Researcher: The target is nucleoid-associated protein DW257_10115 from Catenibacterium: MDFNSLLETAKKMGETASNQQKELENKSFSFSCQNNLITGKINGKYQITELHISQDLMDDKDMLEDLMMIAINQGISQVEKEKEDNMKSLTGGLDLSSFM

The starting nanobody, numbered sequentially, is: QVQLQESGGGLVQAGGSLRLSCAASGSNIRLDLAGWYRQAPGKQREFVAISYNGRALEAGSVKGRFTISRDNAKNTVYLQMNSLEPEDTAVYYCNVDSDGEDYWGQGTQVTVSA

Here is the predicted structure of the unmutated complex.
Amino acid sequence: MDFNSLLETAKKMGETASNQQKELENKSFSFSCQNNLITGKINGKYQITELHISQDLMDDKDMLEDLMMIAINQGISQVEKEKEDNMKSLTGGLDLSSFM
Amino acid sequence: QVQLQESGGGLVQAGGSLRLSCAASGSNIRLDLAGWYRQAPGKQREFVAISYNGRALEAGSVKGRFTISRDNAKNTVYLQMNSLEPEDTAVYYCNVDSDGEDYWGQGTQVTVSA
Repeated sequence: MDFNSLLETAKKMGETASNQQKELENKSFSFSCQNNLITGKINGKYQITELHISQDLMDDKDMLEDLMMIAINQGISQVEKEKEDNMKSLTGGLDLSSFM
Repeated sequence: QVQLQESGGGLVQAGGSLRLSCAASGSNIRLDLAGWYRQAPGKQREFVAISYNGRALEAGSVKGRFTISRDNAKNTVYLQMNSLEPEDTAVYYCNVDSDGEDYWGQGTQVTVSA
């Protein structure tokens, strides 16, 4: 395997990863629980930027807490999924046949 | 995949009672977070009741009159509706939310006459 070919592959991979990170940081994901009793938005930096709670939950603290955890964890999972997809795209976009 | 089927609707006099059933079928059925919603003609769908982790919450407009329950052995969710009023007339929908996937039944009509 040619060392210069490996170096050029690693360099291109780094440039693609940097661009994908910037795109992720600017992306917003909507999350919800139980047909919009709790809704919100989370960004690629894991900051919750919107949160809306139905008035129907205001008299039941335990149910509110449970649904809040479900909704927020769904939002976190969306960000994690996007990060995983970006890594797969990076790997799948490279010709690794010369790397043996 | 989960399929939901509501039953138990019908015509009832004001002050009467009905019990709705929502039977789940399919593979890997989970009824952890289940609920009931309703929609009257020309109105938005509104929350009626939910059940999660052994607890229940009913909407303020039906609290004390409606009770959600479940039978996990039968994969069935229930809504006991007492002291029915004409305002309760609607199509009632069962909903299950599992692993980020929403499953809805086709609905059952409840009509409350004065």

Modeller: All structures and effects of sequence changes here are computed, not measured.

Researcher: Is the I50R/L57D variant predicted to lose affinity?

Modeller: Yes, a great deal. In CDR2, I50 originally packs against target Q34, L37, M63 and L67, and L57 against target L57, D60 and M63. The variant has no reliable pose, but charges probably suit this largely hydrophobic patch poorly.

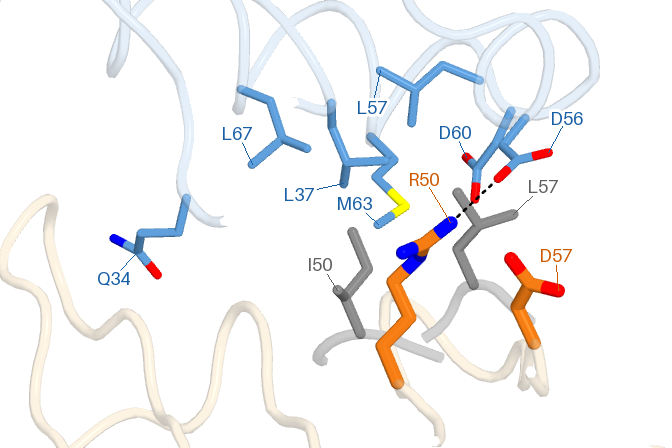
I50R/L57D near target L37, L57, M63 and L67, with old side chains gray, new ones orange and target residues blue. These views use one predicted model apiece and draw its polar contacts as dashes; the text goes by what most predictions agree on, which may be fewer bonds.

Researcher: Will the target be bound less tightly after G35T/R55K?

Modeller: No, about equally tightly in the prediction, so we keep the starting design. In CDR1, T35 gains a hydrogen bond to target Q34, while the binder's N95 loses one. In CDR2, lysine preserves arginine's contact with target D62 and salt bridge to D66.

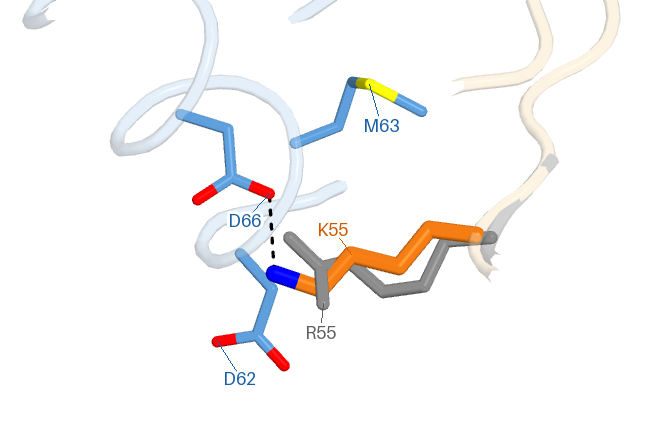
R55K beside target D62, M63 and D66.

Researcher: Will L57I/A59D let the binder engage more strongly?

Modeller: No, less strongly, as modelled, and its placement is uncertain. Isoleucine's branching may fit worse against target M63, and the new aspartate could repel target D56, which the alanine only grazes.

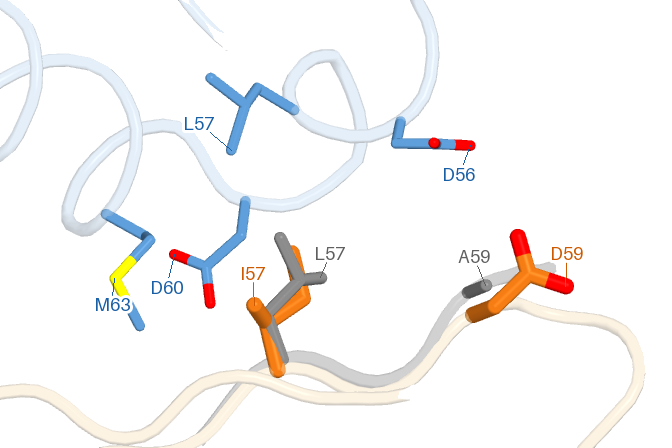
L57I/A59D near target D56, L57, D60 and M63.

Researcher: Does L33I/L57K/N95M leave the target more firmly bound?

Modeller: No, predicted binding is less firm, with no dependable pose. The replacements alter L33, which rests on target Q34 and L67, put a charge at hydrophobic position 57, and remove N95's hydrogen bond from CDR3 to target Q34. Any could contribute.

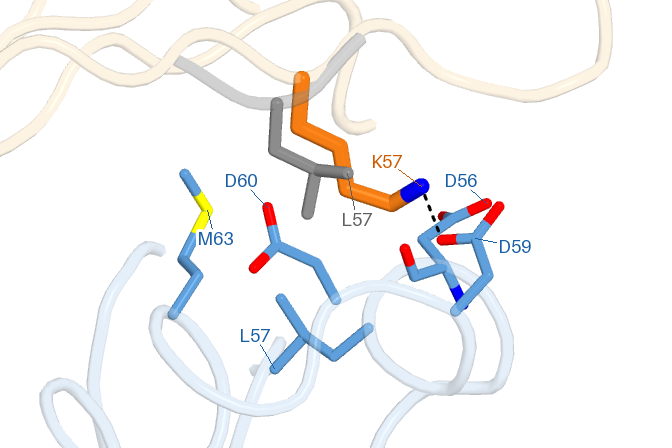
L57K near target L57, D60 and M63.

Researcher: If I order A34L/G35V, should I expect better or worse binding?

Modeller: Expect worse. The binder's A34 has no steady target contact, and G35 only brushes target Q34. Larger side chains might crowd the end of CDR1, but without a trustworthy pose, contacts cannot explain the drop.

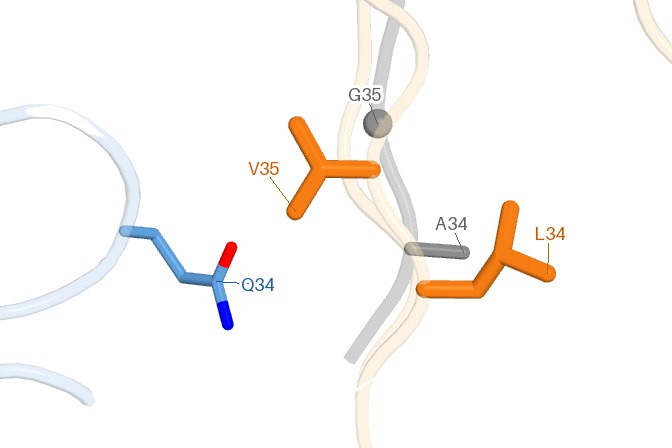
A34L/G35V near target Q34.

Researcher: Is binding preserved, improved or reduced following D97E/G100F/D102G?

Modeller: Improved, the model predicts, making this the best design so far. These CDR3 positions previously make little or no contact. The longer E97 packs on target Q34 and hydrogen-bonds to its backbone, while F100 lies against helical target residues N73, Q74 and S77. G102 makes no steady contact. The broader interface plausibly helps, though no replacement is isolated.

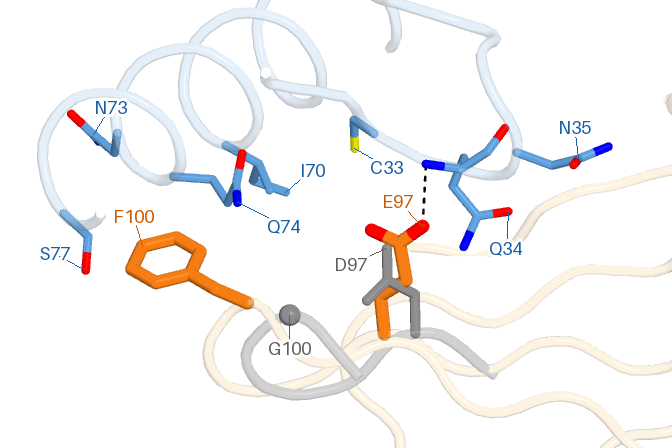
D97E/G100F beside target Q34, N73, Q74 and S77.

Researcher: Does adding L33G/R55G/F100Y lose affinity?

Modeller: Yes, the predicted loss is large, and no pose is convincing. The glycines remove L33's packing on target Q34 and L67 and R55's salt bridge to target D66. That obscures any effect of adding a hydroxyl to the ring at 100.

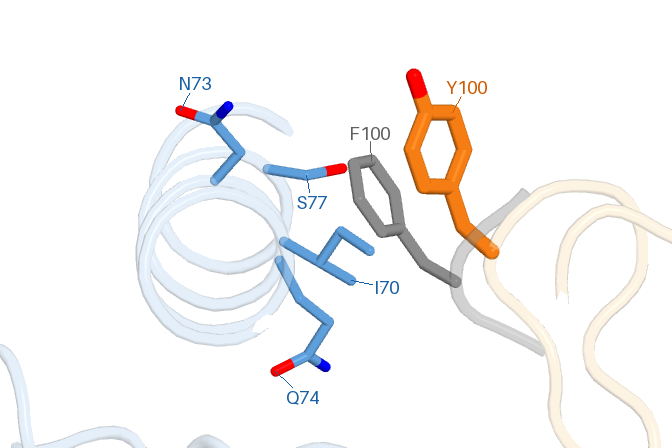
F100Y, laid onto the earlier design's pose, near target N73, Q74 and S77.

Researcher: Will the target be held less tightly after Y52M/R55Y?

Modeller: Yes, far less tightly in the prediction, which yields no reliable pose. CDR2 gives up the ring covering target M63, D66 and I70, along with the positive charge paired with D66. Both losses may weaken its grip on that helix.

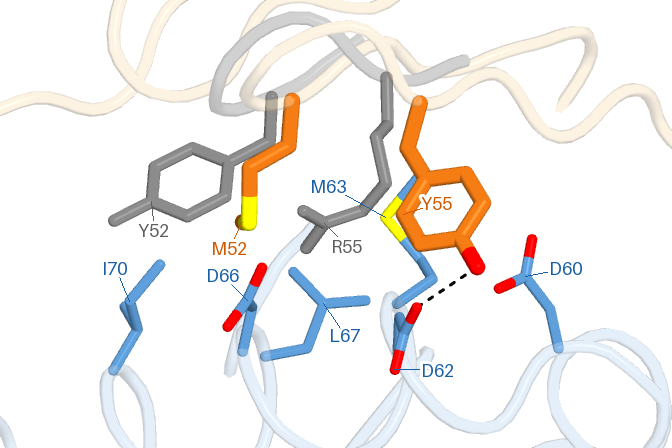
Y52M/R55Y near target D62, M63, D66 and I70.

Researcher: Will Y52H/N53Y/L57Y strengthen engagement?

Modeller: No, modelled engagement weakens. H52 and Y57 both hydrogen-bond to target D66, but lose their predecessors' contacts with target M63 and L57, respectively. Y53 makes no steady contact, and the binder's I50 leaves target L37. The new polar bonds apparently fail to compensate for disturbed packing.

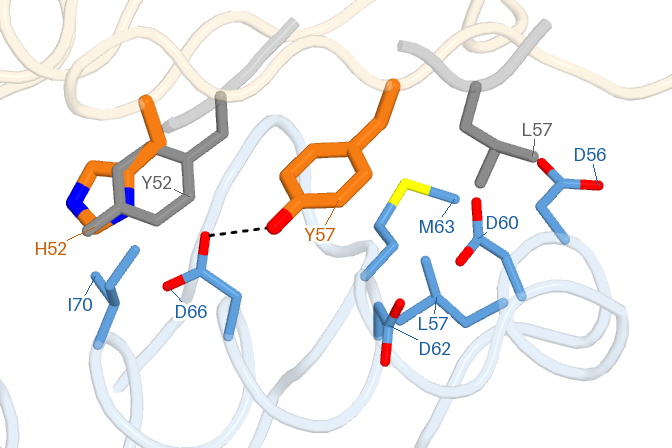
Y52H/L57Y near target L57, M63, D66 and I70.

Researcher: I'm curious whether Y52L/A56S/L57M holds the target more firmly than the best design so far.

Modeller: No, less firmly, as computed. L52 and M57 touch the same target residues as before, and S56, like alanine, just grazes target D60 and M63. The contacts don't explain the decline.

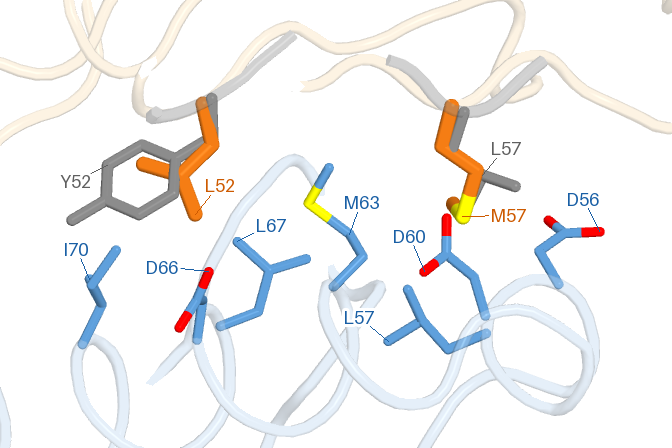
Y52L/L57M near target L57, M63, D66 and I70.

Researcher: Would A56T/L57N be a better or worse binder to order?

Modeller: Worse, by prediction. T56 stays peripheral. N57 hydrogen-bonds to target D56's backbone but loses leucine's contact with target L57, and the binder's I50 leaves target Q34. A new salt bridge from binder K63 to target D59 seemingly cannot offset the lost packing.

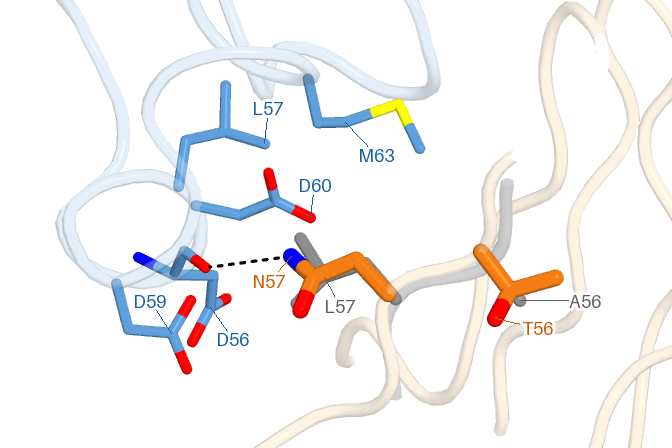
A56T/L57N near target D56, L57, D60 and M63.

Researcher: Does A34S/R55K preserve, improve or reduce binding?

Modeller: Predicted binding is preserved, and neither replacement is carried forward. S34 loses alanine's marginal touch on target Q34, while the binder's L33 gains contact with target I70. K55 again keeps the salt bridge to target D66, suggesting either positive side chain serves.

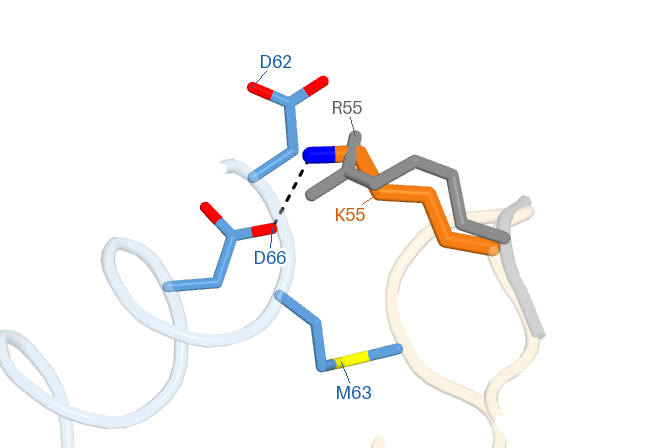
R55K beside target D62, M63 and D66.

Researcher: Does the R55K/G102L variant lose affinity?

Modeller: No, it gains predicted affinity and becomes the best design so far. K55 retains arginine's contacts, while L102 packs on target Q34, which glycine does not reach. The binder's E97 trades packing on Q34 for another hydrogen bond to it, and framework Y37 shifts its backbone hydrogen bond from target Q34 to N35. Better enclosure of Q34 may explain the gain, although G102L never appears alone.

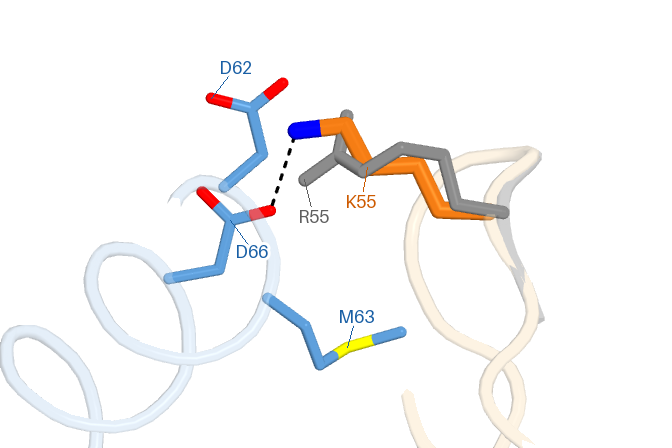
R55K near target D62, M63 and D66.

Researcher: Will binding be less tight after G35N/Y52F/N95L?

Modeller: Yes, less tight in the model. N35 of the binder gains a hydrogen bond to target Q34, but L95 loses asparagine's. F52 keeps tyrosine's packing partners. Elsewhere, Y37's hydrogen bond moves to Q34's backbone, E97 bonds to target Q74, and I50 and F100 lose target L37 and N73, respectively. Rearrangement around Q34 may be costly.

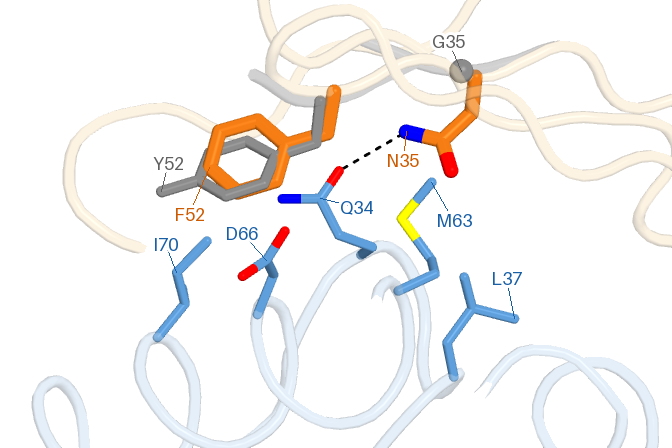
G35N/Y52F near target Q34, M63, D66 and I70.

Researcher: Will A56M/L57Y/E97F engage the target more strongly?

Modeller: No, far less strongly, as predicted. F97 packs on target I70 and Q74 but forfeits both of glutamate's hydrogen bonds to Q34. Y57 again gains a bond to target D66 while leaving target L57, and M56 has no steady contact. The binder's I50, Y52 and K55 each lose a packing partner, so both CDR2 and CDR3 appear compromised.

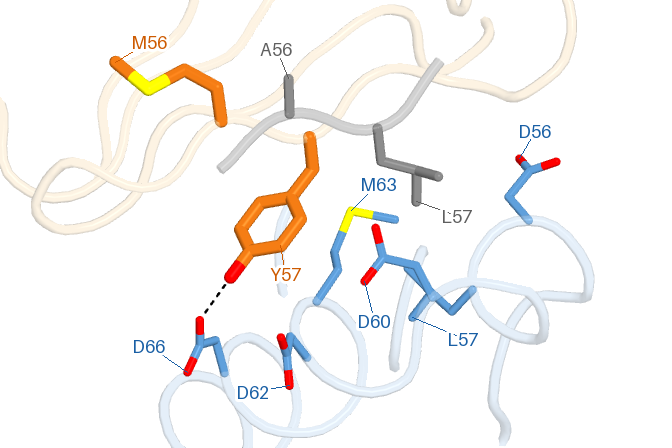
A56M/L57Y near target L57, D60, M63 and D66.

Researcher: Does I29V/R30N leave the target more firmly bound?

Modeller: No, about as firmly in the prediction, so it is not kept. Neither CDR1 position makes steady target contact before or after, which probably explains the tolerance.

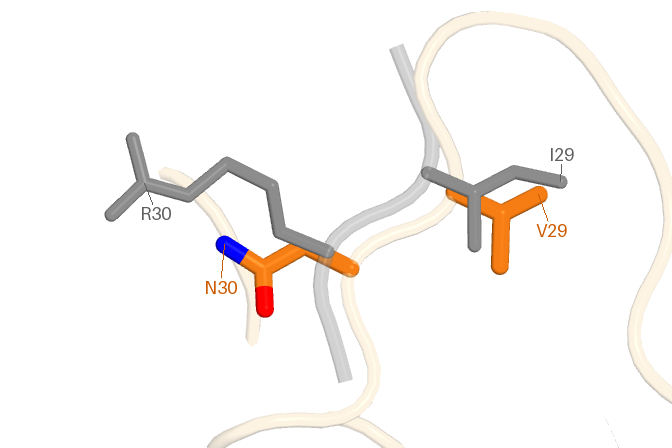
I29V/R30N, with no target residue close enough to be drawn.

Researcher: Which design is best overall?

Modeller: The one carrying R55K/D97E/G100F/D102L relative to the start: QVQLQESGGGLVQAGGSLRLSCAASGSNIRLDLAGWYRQAPGKQREFVAISYNGKALEAGSVKGRFTISRDNAKNTVYLQMNSLEPEDTAVYYCNVESDFELYWGQGTQVTVSA

Its predicted binding is far better than the starting design's, with moderate confidence in the interface.

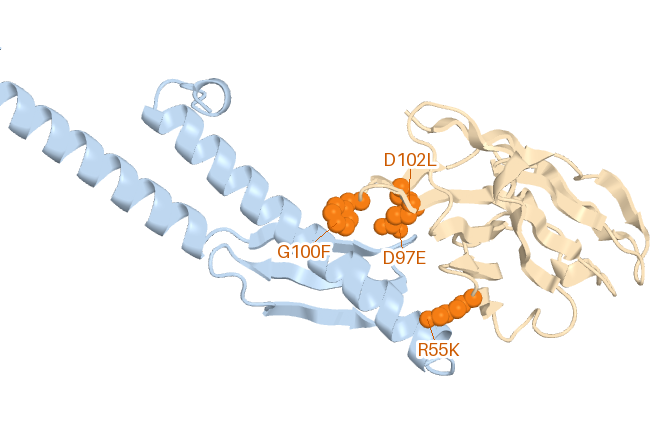
The final complex, target pale blue and binder pale orange, with side chains that differ from the start as orange spheres.

Researcher: What does this target want from a binder?

Modeller: The predictions favor hydrophobic CDR2 packing, with I50, Y52 and L57 covering target L37, L57, M63, L67 and I70, beside lysine or arginine at 55 for target D66. Around target Q34, they favor hydrogen bonds from the binder's Y37, N95 and E97, and packing from L33 and L102. The binder's F100 extends the interface to target N73, Q74 and S77, while framework F47 rests on target L37 and D56, and W104 on target N35.

They argue against charging the hydrophobic patch, removing the positive charge at 55, or giving up the polar groups at 95 and 97. Every variant replacing binder L57 or Y52 fares worse, even with new hydrogen bonds, though each also carries other replacements, so individual preferences remain inferences.